Engineer: The starting design is a nanobody against a cytoplasmic protein from a Phycisphaerae bacterium. How does it sit?

Target: MSDSEQPKLELEYPCQWEYRVIGGDEAAMRAAIEEVMEGRSHEVMAGGASAGGKWLTLIVTLEVVDEEERLALYEGLRNHEAIKIVL

Starting nanobody: EVQLVESGGGLVQPGGSLRLSCAASGSISRIGDMAWYRQAPGKGRELVAGINSDGFTVYADSVKGRFTISRDNAKNTLYLQMNSLRPEDTAVYYCAFLIVLASDGNTFTYWGQGTLVTVSS

Folding the sequences together gives this model.
């Protein structure tokens, strides 16, 4: 499932979803992700070649069970001070 | 239905300037955070600059002081002013927007198709 082609269309849950988070402190960002995920199974990957940069992207991937969860996780990530931008 | 279209890329000499634009169209309630990424041949996609809904900006160290990100919320448009361009800035540049759809309030990240910037000596 990827969403961009079937716009605003019904996602079929459960589904895999990803968030891109941008911040300035990788350790703090990883801690923030763990806090927001509340024990949910997830993967975190580096978002490309960020050679020596102050600002970095982490990609968080997990299975979300419904729209309420997907939007709640987005809000949790965006509200954490270690995370400056969520995509 | 929602589309992001980048423009402003092209061929430029080292030291030159370009201004990239990314405009969103479609049934949009609001736009959240935005960013520019780039991908050079044989490399992964990397963050260039980002701007959140409050106007906070971030820049990759490699472009800081040379590039400026800005947004015009009335036009649903993101900009990247690129000054003092170098051959290593050569890449396809992509915009990404977090968009809340007008139809049902769902929130998705959309990507543009990319615009090529070539800085040749």
């Amino acid at each position: 499932m990827s969403d961009s082609e079937q716009p605003k269309l019904e996602l079929e849950y459960p589904c895999q979803w990803e968030y891109r988070v941008i911040g300035g402190d990788e350790a703090a960002m990883r801690a923030a992700i763990e806090e927001v995920m509340e024990g949910r199974s997830h993967e975190v990957m580096a978002g490309g070649a960020s050679a020596g940069g102050k600002w970095l992207t982490l990609i968080v991937t997990l299975e979300v069970v419904d729209e309420e969860e997907r939007l709640a996780l987005y809000e949790g990530l965006r509200n954490h001070e270690a995370i400056k931008i969520v995509l | 239905e929602v589309q992001l279209v980048e423009s402003g890329g092209g061929l430029v000499q080292p030291g030159g300037s370009l201004r990239l634009s990314c405009a969103a169209s479609g049934s949009i309630s609001r736009i959240g955070d935005m960013a520019w990424y780039r991908q050079a041949p044989g490399k992964g996609r990397e963050l260039v600059a980002g701007i959140n809904s409050d106007g906070f900006t971030v820049y990759a160290d490699s472009v800081k002081g040379r590039f400026t990100i800005s947004r015009d919320n009335a036009k649903n448009t993101l900009y990247l002013q690129m000054n003092s361009l170098r051959p290593e800035d050569t890449a396809v540049y992509y915009c990404a927007f977090l968009i809340v759809l007008a139809s049902d309030g769902n929130t998705f990240t959309y990507w543009g198709q990319g615009t090529l910037v070539t800085v040749s000596s």

Analyst: All structures and binding effects here come from computation, not measurement, and numbering runs sequentially along each chain. The binder's CDR1 and CDR2 meet the target's Trp55, Arg78 and the strand from Lys84 to Val86. CDR3 reaches the target's Leu11, Trp17, Leu87 and the helix bearing Glu67, Arg70 and Tyr74. Framework residues add contacts around the target's Arg20 and Ile22.

Engineer: Is the first trial, A35Y+L98D, an upgrade?

Analyst: No, a large predicted downgrade, with no reliable binding position. The binder's Ala35 originally grazes the target's Leu87, and Leu98 rests against the target's Tyr74. Tyrosine may be too bulky, or aspartate costly to bury, but the pair can't be separated.

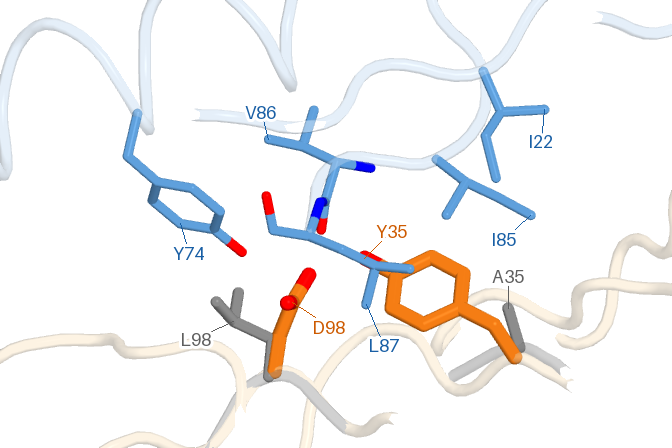
A35Y+L98D overlaid on the earlier pose near target Tyr74 and Leu87, with old side chains gray, new ones orange and target residues blue. Each close-up shows one of several predicted models, with close polar atoms joined by dashes; only those that persist from model to model count as bonds in the text.

Engineer: Does L101N+F108E make this binder stickier?

Analyst: No, far less sticky in the prediction, and its placement becomes uncertain. The binder's Leu101 has no consistent contact, but Phe108 nestles against the target's Leu11 and Trp17. A charge in that greasy patch is the likelier problem, though neither mutation is tested alone.

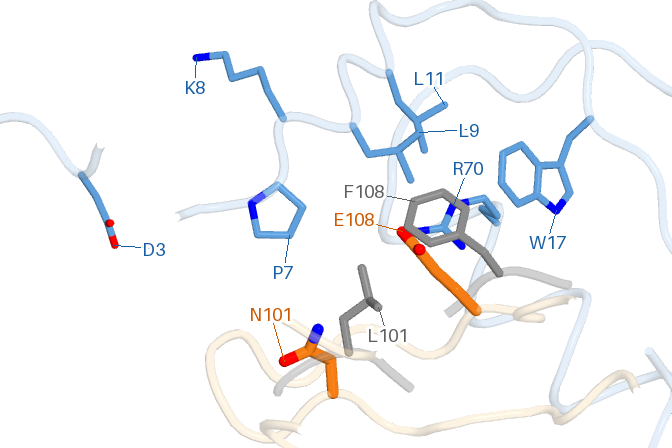
L101N+F108E, with target Leu9, Leu11 and Trp17.

Engineer: With T109M, is binding tightened or loosened?

Analyst: Loosened, by the look of the model. Both side chains touch the target's Leu87, but the salt bridge from binder Asp33 to target Arg78 disappears. The longer methionine may nudge the binder out of position.

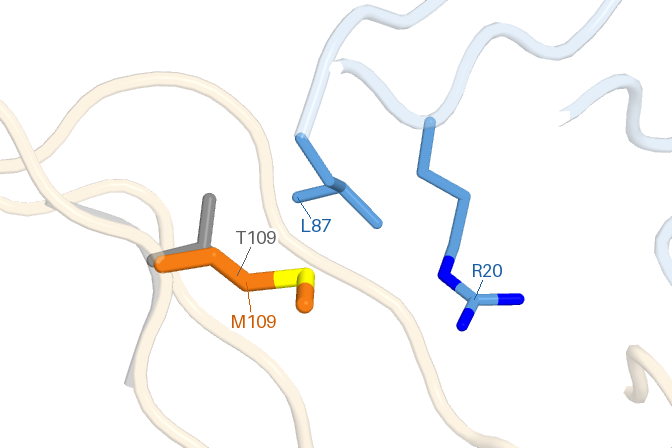
T109M, with target Arg20 and Leu87.

Engineer: What's the binding outcome of F108L+T109N?

Analyst: A predicted reduction. Binder Leu108 only skims the target's Leu9 and Arg70, giving up phenylalanine's hold on Leu11 and Trp17. Binder Asn109 keeps the contact with target Leu87, and Ala96 joins it. However, the binder loses hydrogen bonds from Asn52 to the target's Lys84 backbone and from Ser53 to Arg78. Leucine may underfill the ring's space, though asparagine could share the blame.

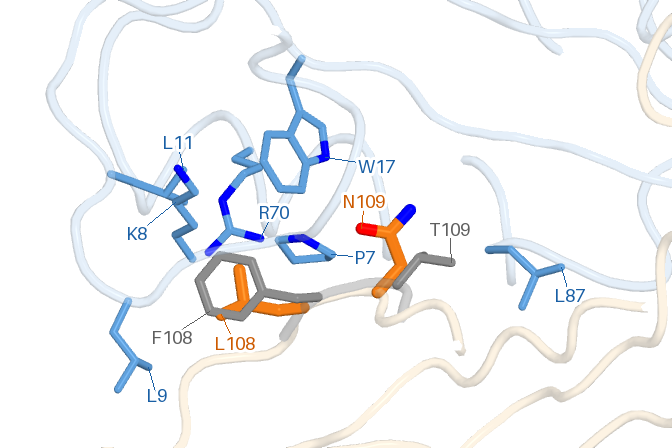
F108L+T109N, with target Leu11, Trp17 and Leu87.

Engineer: How does D33W affect recognition of the target?

Analyst: Predicted recognition suffers badly, and no dependable pose emerges. The binder's Asp33 pairs with the target's Arg78, lies against Ile85 and hydrogen-bonds to the Val86 backbone. Tryptophan removes the charge and adds considerable bulk, so this site probably needs a compact polar group.

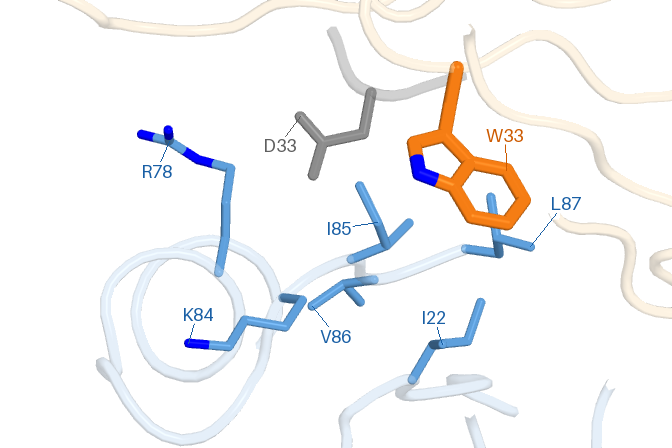
D33W, with target Arg78, Ile85 and Val86.

Engineer: Is N52T+Y110P an upgrade?

Analyst: No, a steep computed downgrade, without a convincing complex. In the incumbent, still the starting design, Asn52 bonds to the target's Lys84 backbone and Tyr110 brushes the target's Pro7. Threonine may be too short for that bond, or proline may distort the base of CDR3.

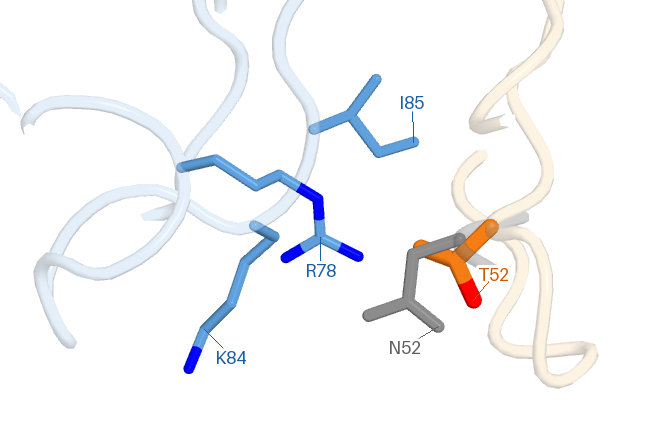
N52T, with target Arg78, Lys84 and Ile85.

Engineer: Does G50R+I51L make it stickier?

Analyst: No, it is predicted to be much less sticky and finds no trustworthy fit. The binder's Gly50 and Ile51 each lightly touch the target's Ile85. Arginine may have no room where glycine sits, although the leucine's effect is unknown.

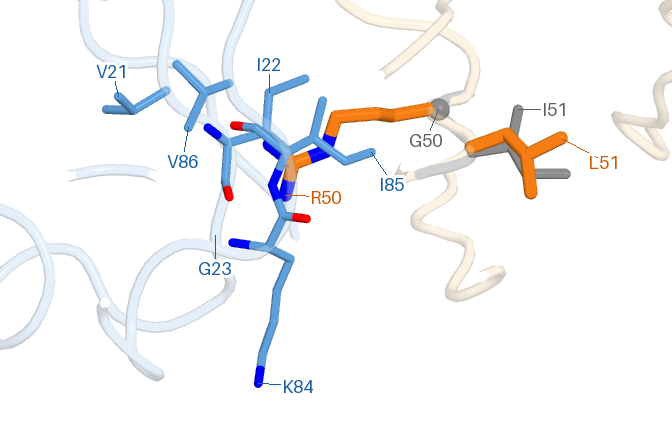
G50R+I51L overlaid on the earlier pose, with target Ile22 and Ile85.

Engineer: Does T57I+N106T tighten or loosen binding?

Analyst: It tightens it, going by the prediction, and this becomes the incumbent. Binder position 57 makes no lasting contact before or after. Binder Thr106 keeps asparagine's hydrogen bonds to the target's Glu67 and Arg70, with less packing against Glu67. A hydroxyl suits those charged partners, but the contacts don't explain the gain or show which mutation provides it.

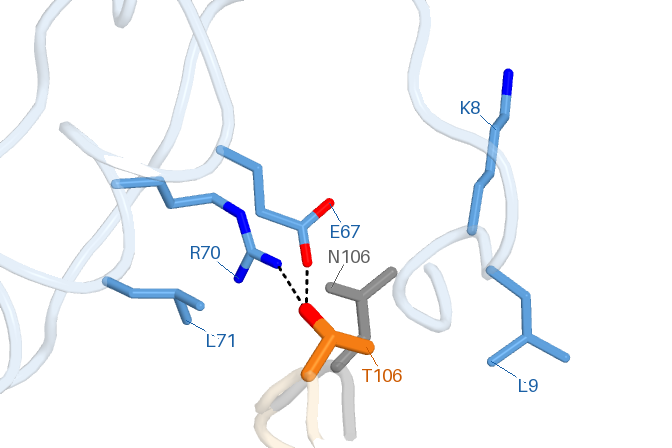
N106T, with target Glu67 and Arg70.

Engineer: What's the outcome of T107W+F108W on that incumbent?

Analyst: A reduction in modelled binding. Binder Trp107 keeps the backbone bond to the target's Arg70 and adds a hydrogen bond and packing with Glu75. In the incumbent, Phe108 spans the target's Pro7 to Leu9, Leu11, Trp17 and Arg70, whereas Trp108 drops Pro7, Lys8 and Trp17. Binder Thr106 meets the target's Leu71 but loses its bonds to Glu67 and Arg70. The large rings together may displace the loop.

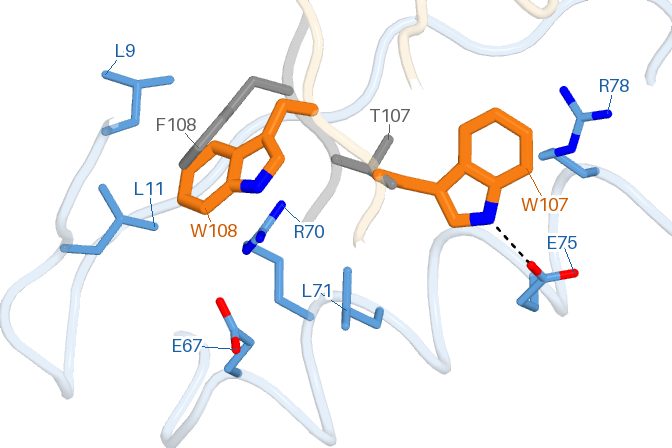
T107W+F108W, with target Leu11, Arg70 and Glu75.

Engineer: Could you help me understand what Y110L does to recognition?

Analyst: Recognition is expected to suffer. The binder's Tyr110 now just grazes the target's Leu9, and leucine makes no regular contact. Although binder Thr107 picks up target Leu71, Phe108 loses target Leu11, and Thr106 loses its bonds to Glu67 and Arg70. The tyrosine may help by bracing CDR3.

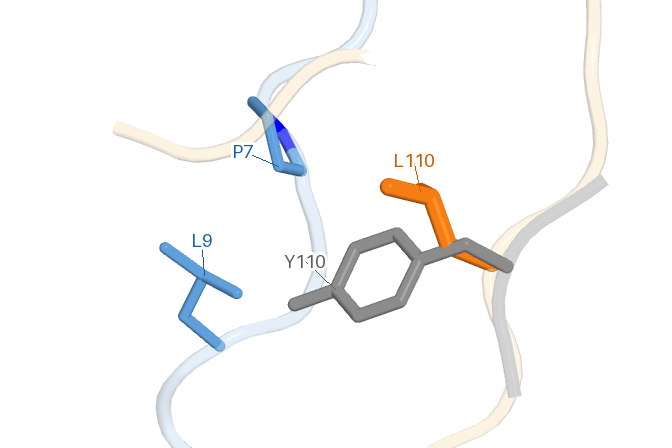
Y110L, with target Pro7 and Leu9.

Engineer: Is L101M an upgrade?

Analyst: No, a predicted downgrade. The binder's Leu101 has only a faint contact with the target's Leu9, which methionine doesn't sustain, and binder Thr106 loses its bond to target Arg70. A more flexible side chain may support the loop less well.

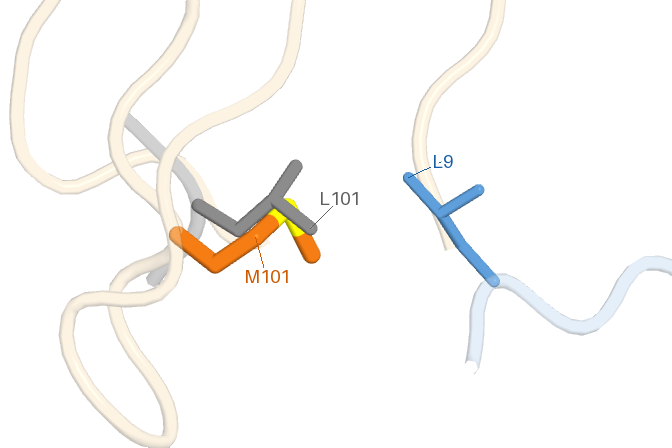
L101M, with target Leu9.

Engineer: Does T107I make the binder stickier?

Analyst: Yes, stickier as modelled, and it is carried forward. Binder Ile107 retains the backbone bond to the target's Arg70 and now fits against Leu71 and Tyr74. Binder Leu98 also gains the target's Leu87. Isoleucine keeps threonine's branched shape while replacing the hydroxyl with hydrocarbon, which plausibly suits this nonpolar face of the helix.

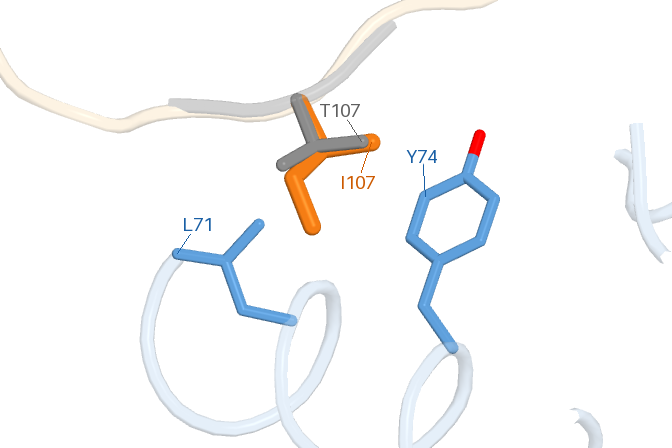
T107I, with target Leu71 and Tyr74.

Engineer: With G50D, is binding tightened or loosened?

Analyst: Greatly loosened, the prediction suggests, with no credible docking arrangement. The binder's Gly50 lies just beside the target's Ile85. Both charges have now fared badly here, aspartate on its own, so the space seems too tight or too nonpolar for them.

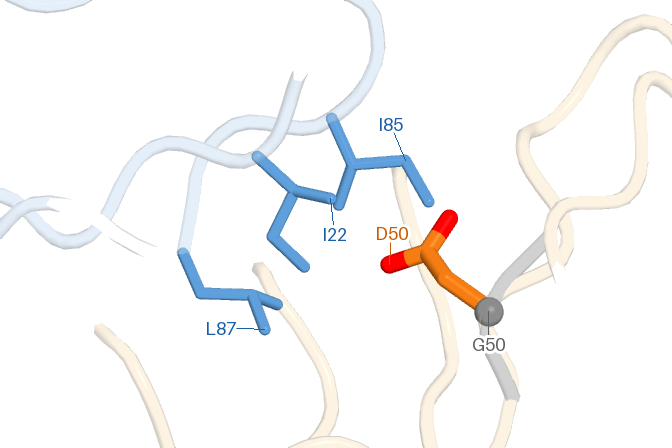
G50D overlaid on the earlier pose, with target Ile22, Ile85 and Leu87.

Engineer: What's the binding outcome of G32L+S103R?

Analyst: A predicted improvement, and both mutations enter the incumbent. Binder Leu32 leans on the target's Arg78, where glycine had no persistent contact. The salt bridge from binder Asp33 to Arg78, which had lapsed in the preceding incumbent, returns. Leucine may steady the arginine. Binder position 103 has no stable contact either way, but an indirect contribution remains possible.

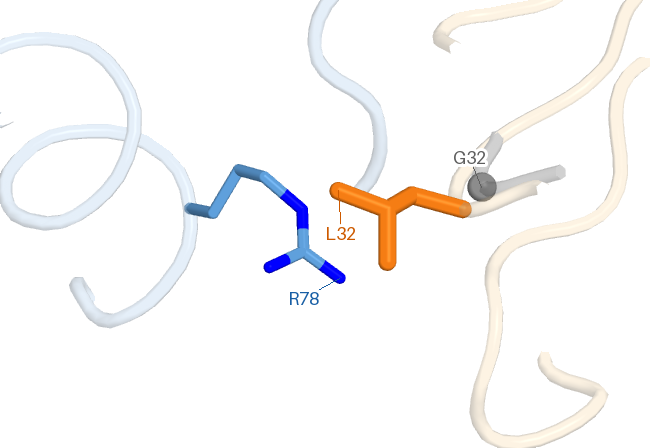
G32L, with target Arg78.

Engineer: And how does A96L affect recognition?

Analyst: It suffers in the model. Alanine and leucine both contact the target's Leu87. Binder Asp33 also gains Leu87, and binder Thr109 forms a hydrogen bond to target Tyr74, so the contacts don't account for the decline. Crowding is one possibility.

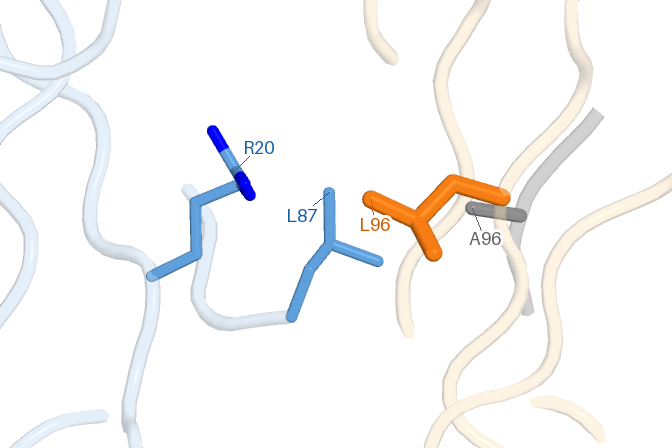
A96L, with target Arg20 and Leu87.

Engineer: Is L98F an upgrade?

Analyst: No, a large predicted downgrade. Like leucine, binder Phe98 sits against the target's Tyr74 and Leu87. Binder Leu32 gains Tyr74, while binder Thr106 loses its bond to target Arg70. The rigid ring may shift CDR3, though these modest changes hardly explain so big a drop.

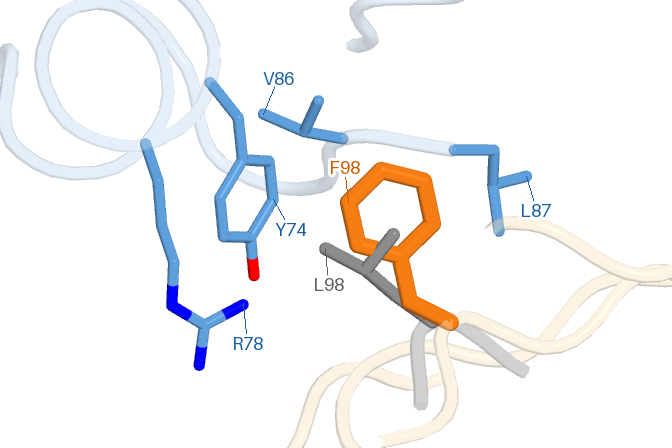
L98F, with target Tyr74 and Leu87.

Engineer: Which design comes out best overall?

Analyst: The one carrying G32L+T57I+S103R+N106T+T107I. Its predicted binding is far better than the starting design's, and its interface is modelled with confidence.

Final nanobody: EVQLVESGGGLVQPGGSLRLSCAASGSISRILDMAWYRQAPGKGRELVAGINSDGFIVYADSVKGRFTISRDNAKNTLYLQMNSLRPEDTAVYYCAFLIVLARDGTIFTYWGQGTLVTVSS

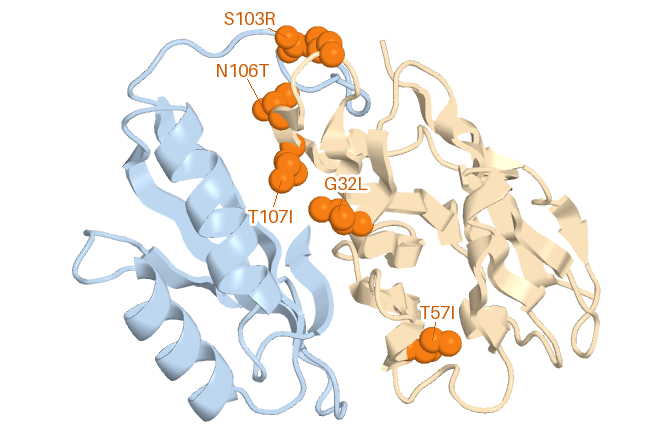
The whole final complex, with the target pale blue, the binder pale orange and side chains that differ from the start as orange spheres.

Engineer: So what does this target want from a binder?

Analyst: The predictions favor polar anchors around closely fitted hydrophobic contacts. The target's Arg78 is served by the binder's acidic Asp33 and small polar Ser53, with Leu32 alongside. Binder Asp33 and Asn52 also bond to the target's strand backbone, while Phe56 and Val58 cover the target's Trp55.

In the binder's CDR3, the predictions favor a small hydrogen-bonding Thr106 for target Glu67 and Arg70, a branched nonpolar Ile107 for Leu71 and Tyr74, and Phe108's ring for Leu11 and Trp17. Around the target's Leu87, they prefer the binder's modestly sized Ala96, Leu98 and Thr109. Binder Leu101 and Tyr110 seem worth keeping despite their light contacts. Binder Asp104 remains near the like-charged target Glu67, a possible weakness that no trial tests.

They disfavor a charge at binder position 50, tryptophan at 33, and the larger side chains tried at 96, 98 and 109. New contacts alone are no guarantee, and several weaker variants gain some while losing the hydrogen bond from binder Thr106 to target Arg70.